Let's begin with the starting design, a 67-residue minibinder that lay with both its helices against RuvA, a subunit of the Holliday junction branch migration complex, from Chloroflexota.

The target sequence: MIGYLEGTLLHKTEDTLLINVGGVGYKVRVPTHVAAEAGAVGATVRLFIHTYVRENEISLYGFRTEEELNLFELLLGVSGIGPKVAITCLSTLDPVTITNAIVNDQADLLTRIPGIGKRTAQRIVLDLKNKVETTGLDLLPAATTDSDAIEALTALGYSIQEAQHALQGLPPDLPLEDKIFRALQRLAE

The starting binder: SEEEEEERDEEELRILIAQLVRLFEIYRELAKKAGEGEKYRIYEIYQEVKEIIIEKMQAVLARMRSR

Computed backbone of the complex, before any changes:
């Protein structure tokens, strides 16, 4: 089992990194923000790794933090979620927003992630709520209001990306009603 | 006046936002207390009420955009 890699970046795409570790090139699949943040060719890359093994597949999935890795592995445990969908979750929403959506029963928000339908979203919430509360509740309290704001904005028909952009830069301690109101003003511009 | 209409629309939007936020809070409280079968029914009612509030908010936003 490969659980961690540190090496030199040889090549990257939007969702993969090729990492030289002592002359061995490891091809690692990553969330899009991890690829974006990995730096230029020649930079040092450090990743927490999930080794995915099936009959005809050995694949490496890499994350910047152990919290991202743990959430990826929790998502894989849900029936109907494979590694590609789990990566898409972490590419679409940050880990704290995902965990808050789970603990707050926001299945509708989760359906907006590509590859997650209504049944799968409900299964995520059902299966993972207790696991996230006991293992992942180290995550920040400020993210609770952001998941509700994203839910409100996406229910109004905005994409997750539009909602996240409209919330960007707002004071994190704004009351939820004010966050939603100001985000809607920004989206009307 | 145009300014009075805008102020009225903004106030209506704020009231609807407050209703939506309160709905989120009520849903969480009911979902905590519910058994698994009751949770599905509570979720369906929550979705129906949410859609009513959302439709009203969309109407207000459409009026504000058409100015």
């Amino acid at each position: 089992m490969i659980g961690y890699l540190e090496g030199t970046l040889l090549h990257k795409t939007e969702d993969t990194l090729l990492i030289n570790v002592g002359g061995v090139g490891y091809k690692v699949r990553v969330p899009t923000h991890v690829a974006a943040e990995a730096g230029a060719v020649g930079a040092t890359v450090r990743l927490f790794i999930h080794t995915y093994v099936r009959e005809n597949e050995i694949s490496l999935y890499g994350f910047r933090t152990e919290e991202e890795l743990n959430l990826f592995e929790l998502l894989l445990g849900v029936s109907g979620i494979g590694p590609k969908v789990a990566i898409t979750c972490l590419s679409t929403l940050d880990p704290v927003t995902i965990t808050n959506a789970i603990v707050n029963d926001q299945a509708d928000l989760l359906t907006r992630i590509p590859g997650i339908g209504k049944r799968t979203a409900q299964r995520i919430v059902l299966d993972l709520k207790n696991k996230v509360e006991t293992t992942g509740l180290d995550l920040l309290p400020a993210a609770t209001t952001d998941s509700d704001a994203i839910e409100a904005l996406t229910a109004l028909g905005y994409s997750i990306q539009e909602a996240q952009h409209a919330l960007q830069g707002l004071p994190p301690d704004l009351p939820l009603e004010d966050k939603i109101f100001r985000a809607l003003q920004r989206l009307a511009e | 006046s145009e300014e009075e209409e805008e102020e009225r629309d903004e106030e209506e939007l704020r009231i609807l936002i407050a209703q939506l936020v309160r709905l989120f809070e009520i849903y969480r409280e009911l979902a905590k207390k519910a058994g698994e079968g009751e949770k599905y029914r509570i979720y369906e009612i929550y979705q129906e009420v949410k859609e009513i509030i959302i439709e009203k908010m969309q109407a207000v936003l459409a009026r504000m955009r058409s100015r």

The binder's first helix ran from the target's F181 and L184, past A152, to D105. Its second met the target's D108, E151, A155 and L156. Every structure and outcome you will meet here was predicted by a model, and none was tested by experiment.

## Variant 1

We started with R14I, V21R and E36W. The binder's R14 had paired with the target's D178 and leaned on F181, V21 had rested against L176 and E177, and E36 had no steady partner.

Predicted binding was greatly impaired. R21 formed a salt bridge with E177, but I14 kept only F181, and W36 found nothing. The lost charge pair or the bulk at 21 may have been responsible.

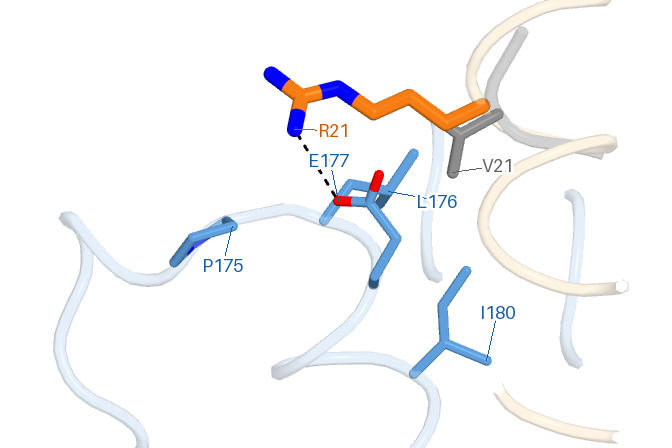
V21R beside the target's L176 and E177, with the old side chain gray, the new one orange and target residues blue. Each close-up shows one of several predicted models, with close polar atoms joined by dashes; the description keeps to bonds found in a majority of the models.

## Variant 2

Next came E10M, V21P and M57H, at residues that had touched the target's F181, L176 and E177, and L156, respectively.

Against the running best, this was predicted to be a far poorer binder. It could not be placed reliably on the target. Proline lacks the backbone hydrogen a helix needs, making P21 a plausible suspect.

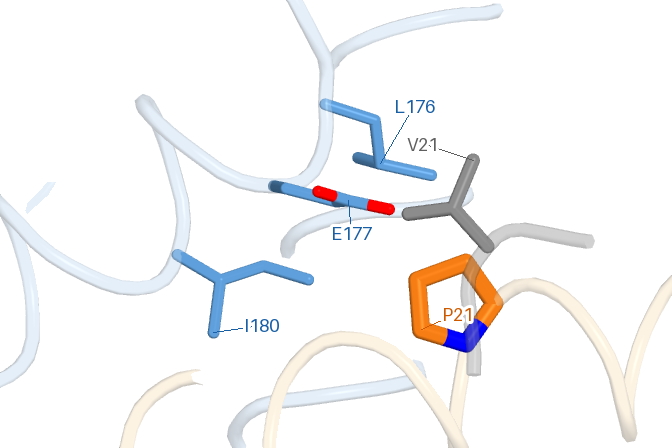
V21P with the target's L176, E177 and I180.

## Variant 3

Now consider A18G, A31M and I45E. A18 had grazed the target's E177, A31 had grazed D105, and I45 had no lasting contact.

The binding prediction improved, and this became the running best. M31 settled against D105, and the binder's Y27 gained a hydrogen bond to that residue's backbone, while G18 and E45 added no contacts. Methionine's reach may have helped, though no mutation was tested alone.

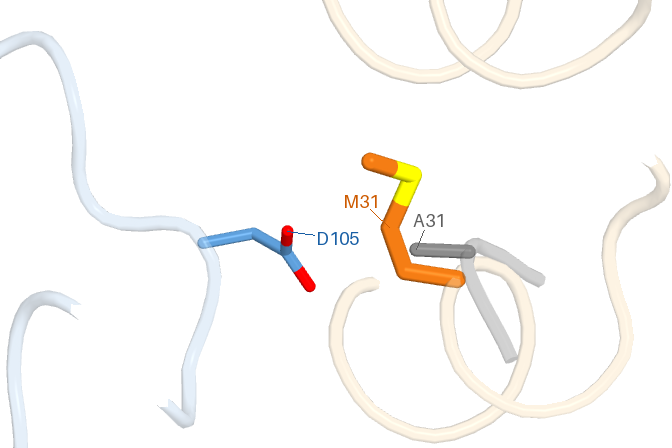
A31M beside the target's D105.

## Variant 4

On that background came L13Y, G18L and R28I. L13 had lain against the target's F181 and L184, G18 had brushed E177, and R28 had touched N104 and paired with D148.

Binding was predicted to suffer badly. No trustworthy pose emerged, so crowding at 13 or 18 and the missing charge at 28 remained guesses.

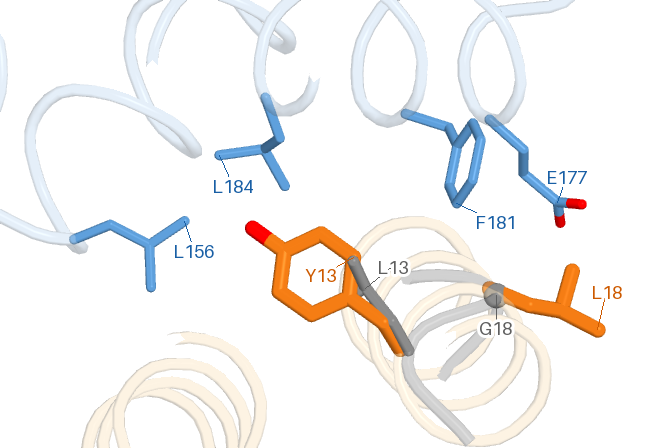
L13Y and G18L, laid onto the earlier design's pose, near the target's E177, F181 and L184.

## Variant 5

M31R, I54Q and Q58R followed. M31 had covered the target's D105, I54 had touched A155 and L156, and Q58 had hydrogen-bonded to the L156 backbone.

The model expected a poorer binder than the running best. R31 made a salt bridge with D105 and R58 bonded to the A155 backbone, but Q54 lost L156 and Y27 lost its backbone bond. The new polar contacts apparently did not repay those losses.

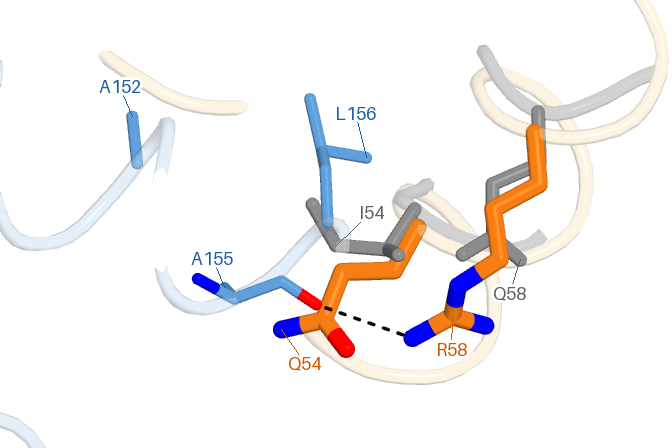
I54Q and Q58R with the target's A155 and L156.

## Variant 6

Here the mutations were L13Y, F24L and E36Q. L13 had met the target's F181 and L184, F24 had spread across D148, E151 and A152, and E36 had skimmed L126.

The computed verdict was much weaker binding. Y13 and Q36 kept the old contacts, but L24 hardly reached D148 and E151 and lost A152. Leucine probably covered too little of that surface.

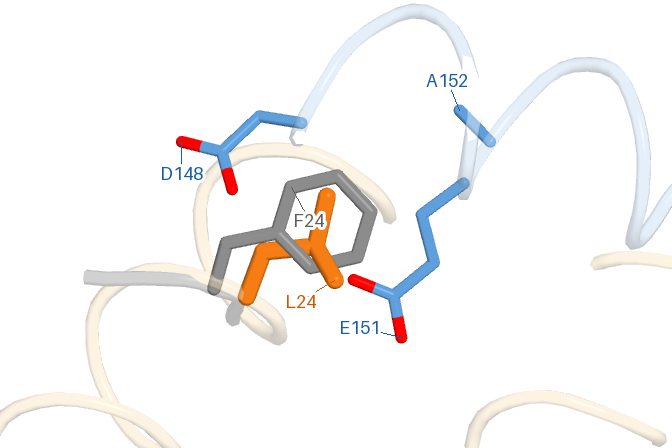
F24L facing the target's D148, E151 and A152.

## Variant 7

Then came E10D, F24H and Q58M, where the old residues had contacted the target's F181, the patch around A152, and the L156 backbone.

Predicted binding was impaired. D10 kept F181, but H24 held only D148, M58 just brushed L156, and the binder's Y46 lost its hydrogen bond to E151. A smaller, more polar ring seemed a poor substitute for phenylalanine.

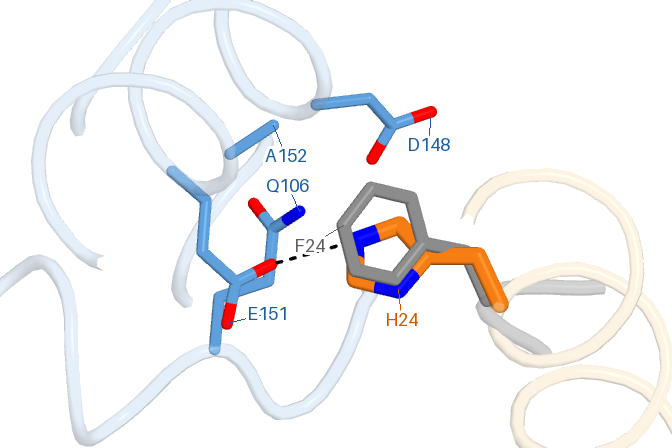
F24H with the target's D148, E151 and A152.

## Variant 8

M31H, E36Y and Q58F replaced the residues lying against the target's D105, skimming L126 and bonding to the L156 backbone.

Against the running best, the predicted binder was poorer. H31 touched and hydrogen-bonded to D105, Y36 had no stable partner, and F58 rested on L156. Phenylalanine's side chain cannot donate glutamine's hydrogen bond, which may have mattered.

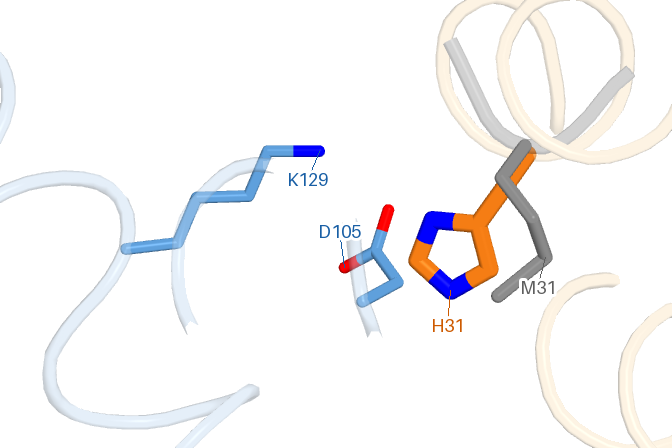
M31H near the target's D105 and K129.

## Variant 9

Next were E36R, Y43E and L61I. E36 and Y43 had only grazed the target's L126 and D108, while L61 had leaned on L156.

The binding prediction weakened. R36 made no steady contact, and I61 added L184, but E43 put a negative charge near D108, likely causing repulsion. Elsewhere, the binder's Q47 bonded to D108, while M31 and Y46 lost their partners.

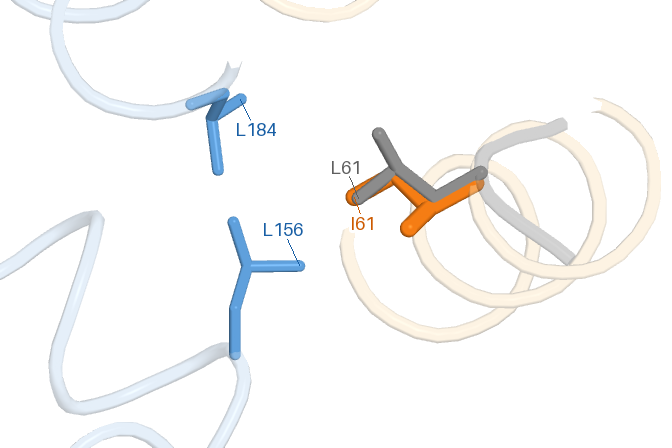
L61I with the target's L156 and L184.

## Variant 10

Take L20F, F24K and Y46E. L20 had touched the target's A152, F24 had covered D148, E151 and A152, and Y46 had bonded to E151.

Binding was predicted to decline. F20 reached E151 and I180 as well, and K24 paired with E151, but Y27 left D105. Setting E46 beside the like-charged E151, with the ring at 24 gone, probably outweighed the gains.

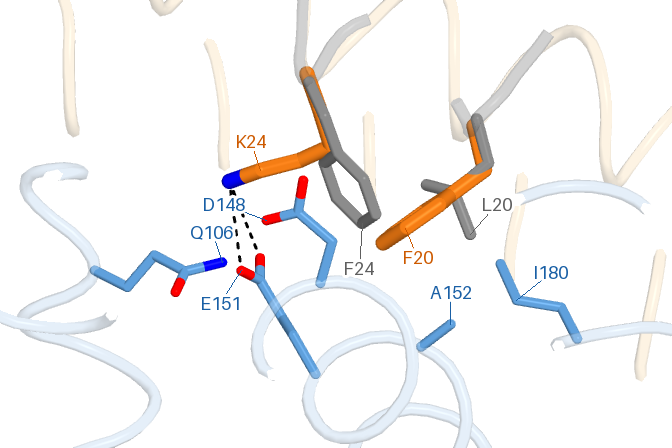
F24K and L20F near the target's E151, A152 and I180.

## Variant 11

F24Q, Y27P and Y43F changed three aromatics, which had covered the target's A152 patch, held D105 and brushed D108.

The model expected a far poorer binder than the running best. Q24 bonded to the A152 backbone and F43 still brushed D108, but P27 and M31 both lost D105. Proline may have distorted the first helix.

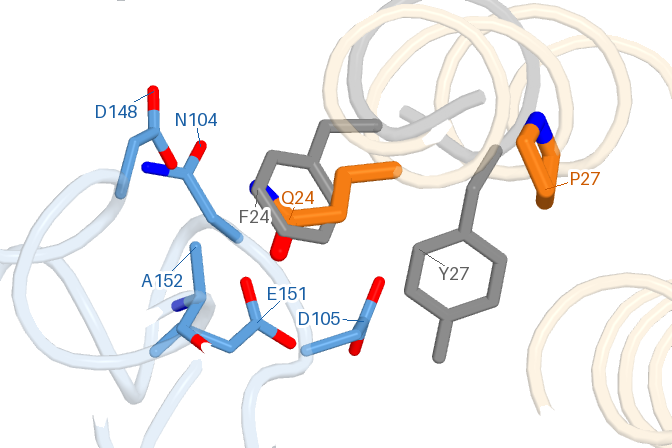
F24Q and Y27P with the target's D105, E151 and A152.

## Variant 12

Now to L13E, F24L and R65D. L13 had sat against the target's F181 and L184, F24 had spanned D148, E151 and A152, and R65 had grazed Y158.

Computed binding fell sharply. The model found no dependable placement. A charge against that hydrophobic pair, plus reduced coverage at 24, offered a plausible explanation.

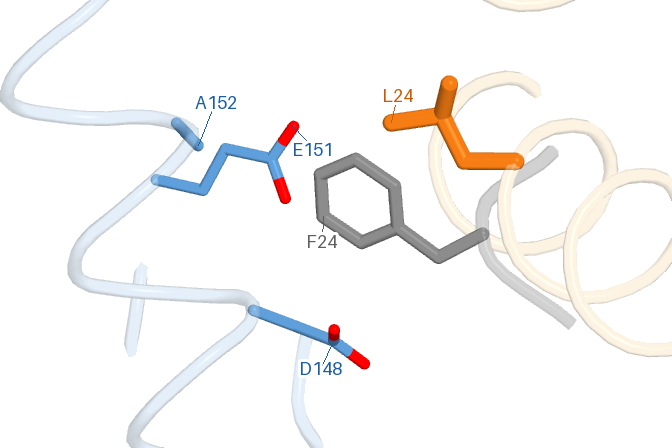
F24L with the target's D148, E151 and A152.

## Variant 13

Then we had R14M, I17L and M31S. R14 had engaged the target's D178 and F181, I17 had nestled among E177, I180 and F181, and M31 had touched D105.

Predicted binding was impaired. L17 kept its neighbors and S31 bonded to D105, but M14 lost the salt bridge and L13 lost L184. Once more, a polar bond at 31 did not appear to be enough.

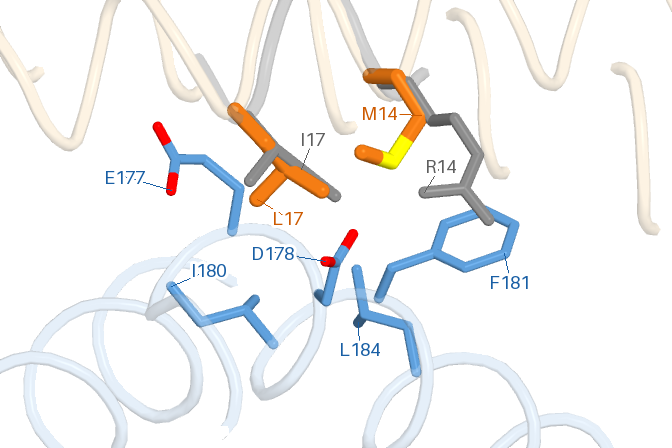
I17L and R14M near the target's D178, I180 and F181.

## Variant 14

V21A, R28N and Q58Y came next. V21 had touched the target's L176 and E177, R28 had met N104 and D148, and Q58 had bonded to the L156 backbone.

Against the running best, this was a poorer binder by prediction. A21 kept its contacts, but N28 lost the D148 salt bridge, Y58 only skimmed L156, and Y46 released E151. Those missing polar links were the likely cost.

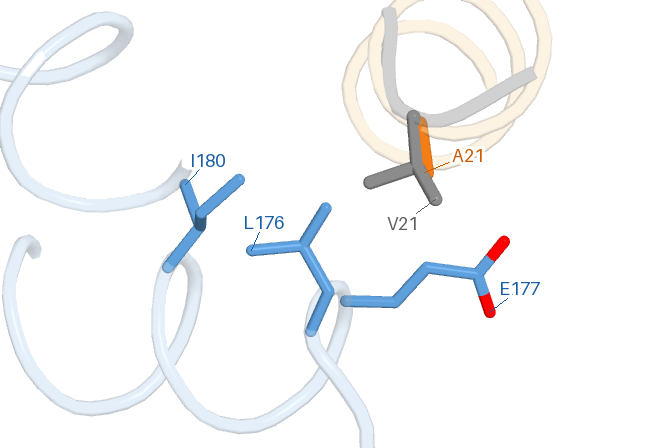
V21A with the target's L176, E177 and I180.

## Variant 15

Consider V21T, R28K and Q47M. V21 had rested on the target's L176 and E177, R28 had touched N104 and paired with D148, and Q47 had grazed D108.

The binding prediction improved, giving a new running best. T21 kept both neighbors and added a hydrogen bond to E177, K28 preserved arginine's contacts, and M47 lay against D108. Threonine offers a hydroxyl on a valine-like shape, which may have suited this spot, though the credit could not be divided.

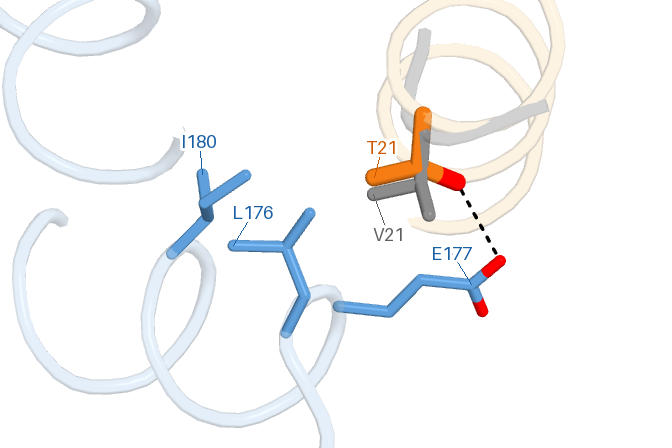
V21T with the target's L176, E177 and I180.

## Variant 16

That design received E36I, Y43L and L61V. E36 had brushed the target's L126, Y43 by now touched A107 and bonded to the D108 backbone, and L61 had met L156.

Predicted binding was greatly impaired. L43 shifted to Q122 and L126, neither I36 nor V61 held the target, and K28 lost N104 as M31 lost D105. Losing tyrosine's hydroxyl and leucine's reach may have loosened both ends of the second helix.

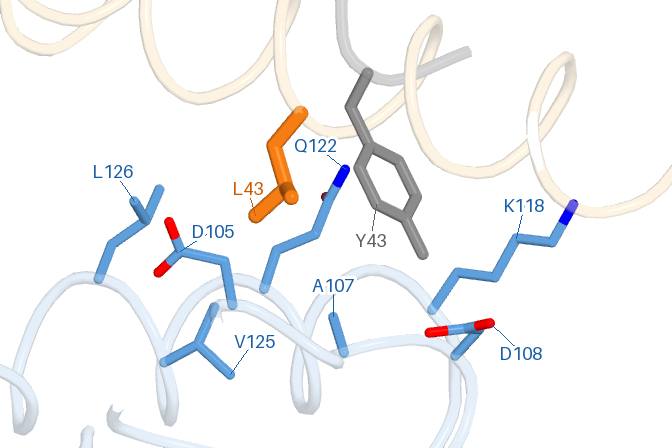
Y43L among the target's A107, D108, Q122 and L126.

## What the predictions favored

The overall best was variant 15, carrying A18G, A31M, I45E, V21T, R28K and Q47M. It was predicted to bind far better than the start, with a confidently modelled interface.

Its sequence: SEEEEEERDEEELRILIGQLTRLFEIYKELMKKAGEGEKYRIYEEYMEVKEIIIEKMQAVLARMRSR

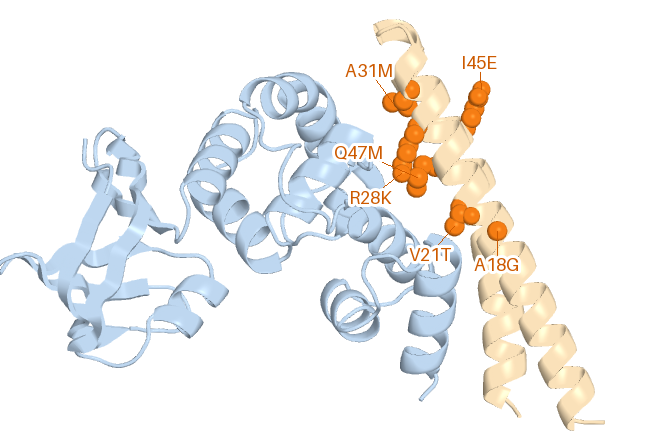
The final complex, target pale blue and binder pale orange, with side chains that differ from the start as orange spheres.

So what did this target want? With mutations always grouped, the lessons were inferences. The predictions favored hydrophobic binder residues at 13 and 17 against the target's I180, F181 and L184, and at 54, 57 and 61 along L156. They favored phenylalanine at 24 across D148, E151 and A152, and methionine at 31 and 47 against D105 and D108.

Around those, they favored hydrogen-bond donors: the binder's T21 for E177, Y46 for E151, and Y27, Y43 and Q58 for the target's backbone. Positive charges at 28 and 50 matched the target's D148, D108 and E151. Arginine also stayed at 14, though it ended up touching only F181.

They disfavored proline within the first helix, acidic side chains beside the target's D108 or E151, and giving up broad side-chain coverage for an isolated polar contact.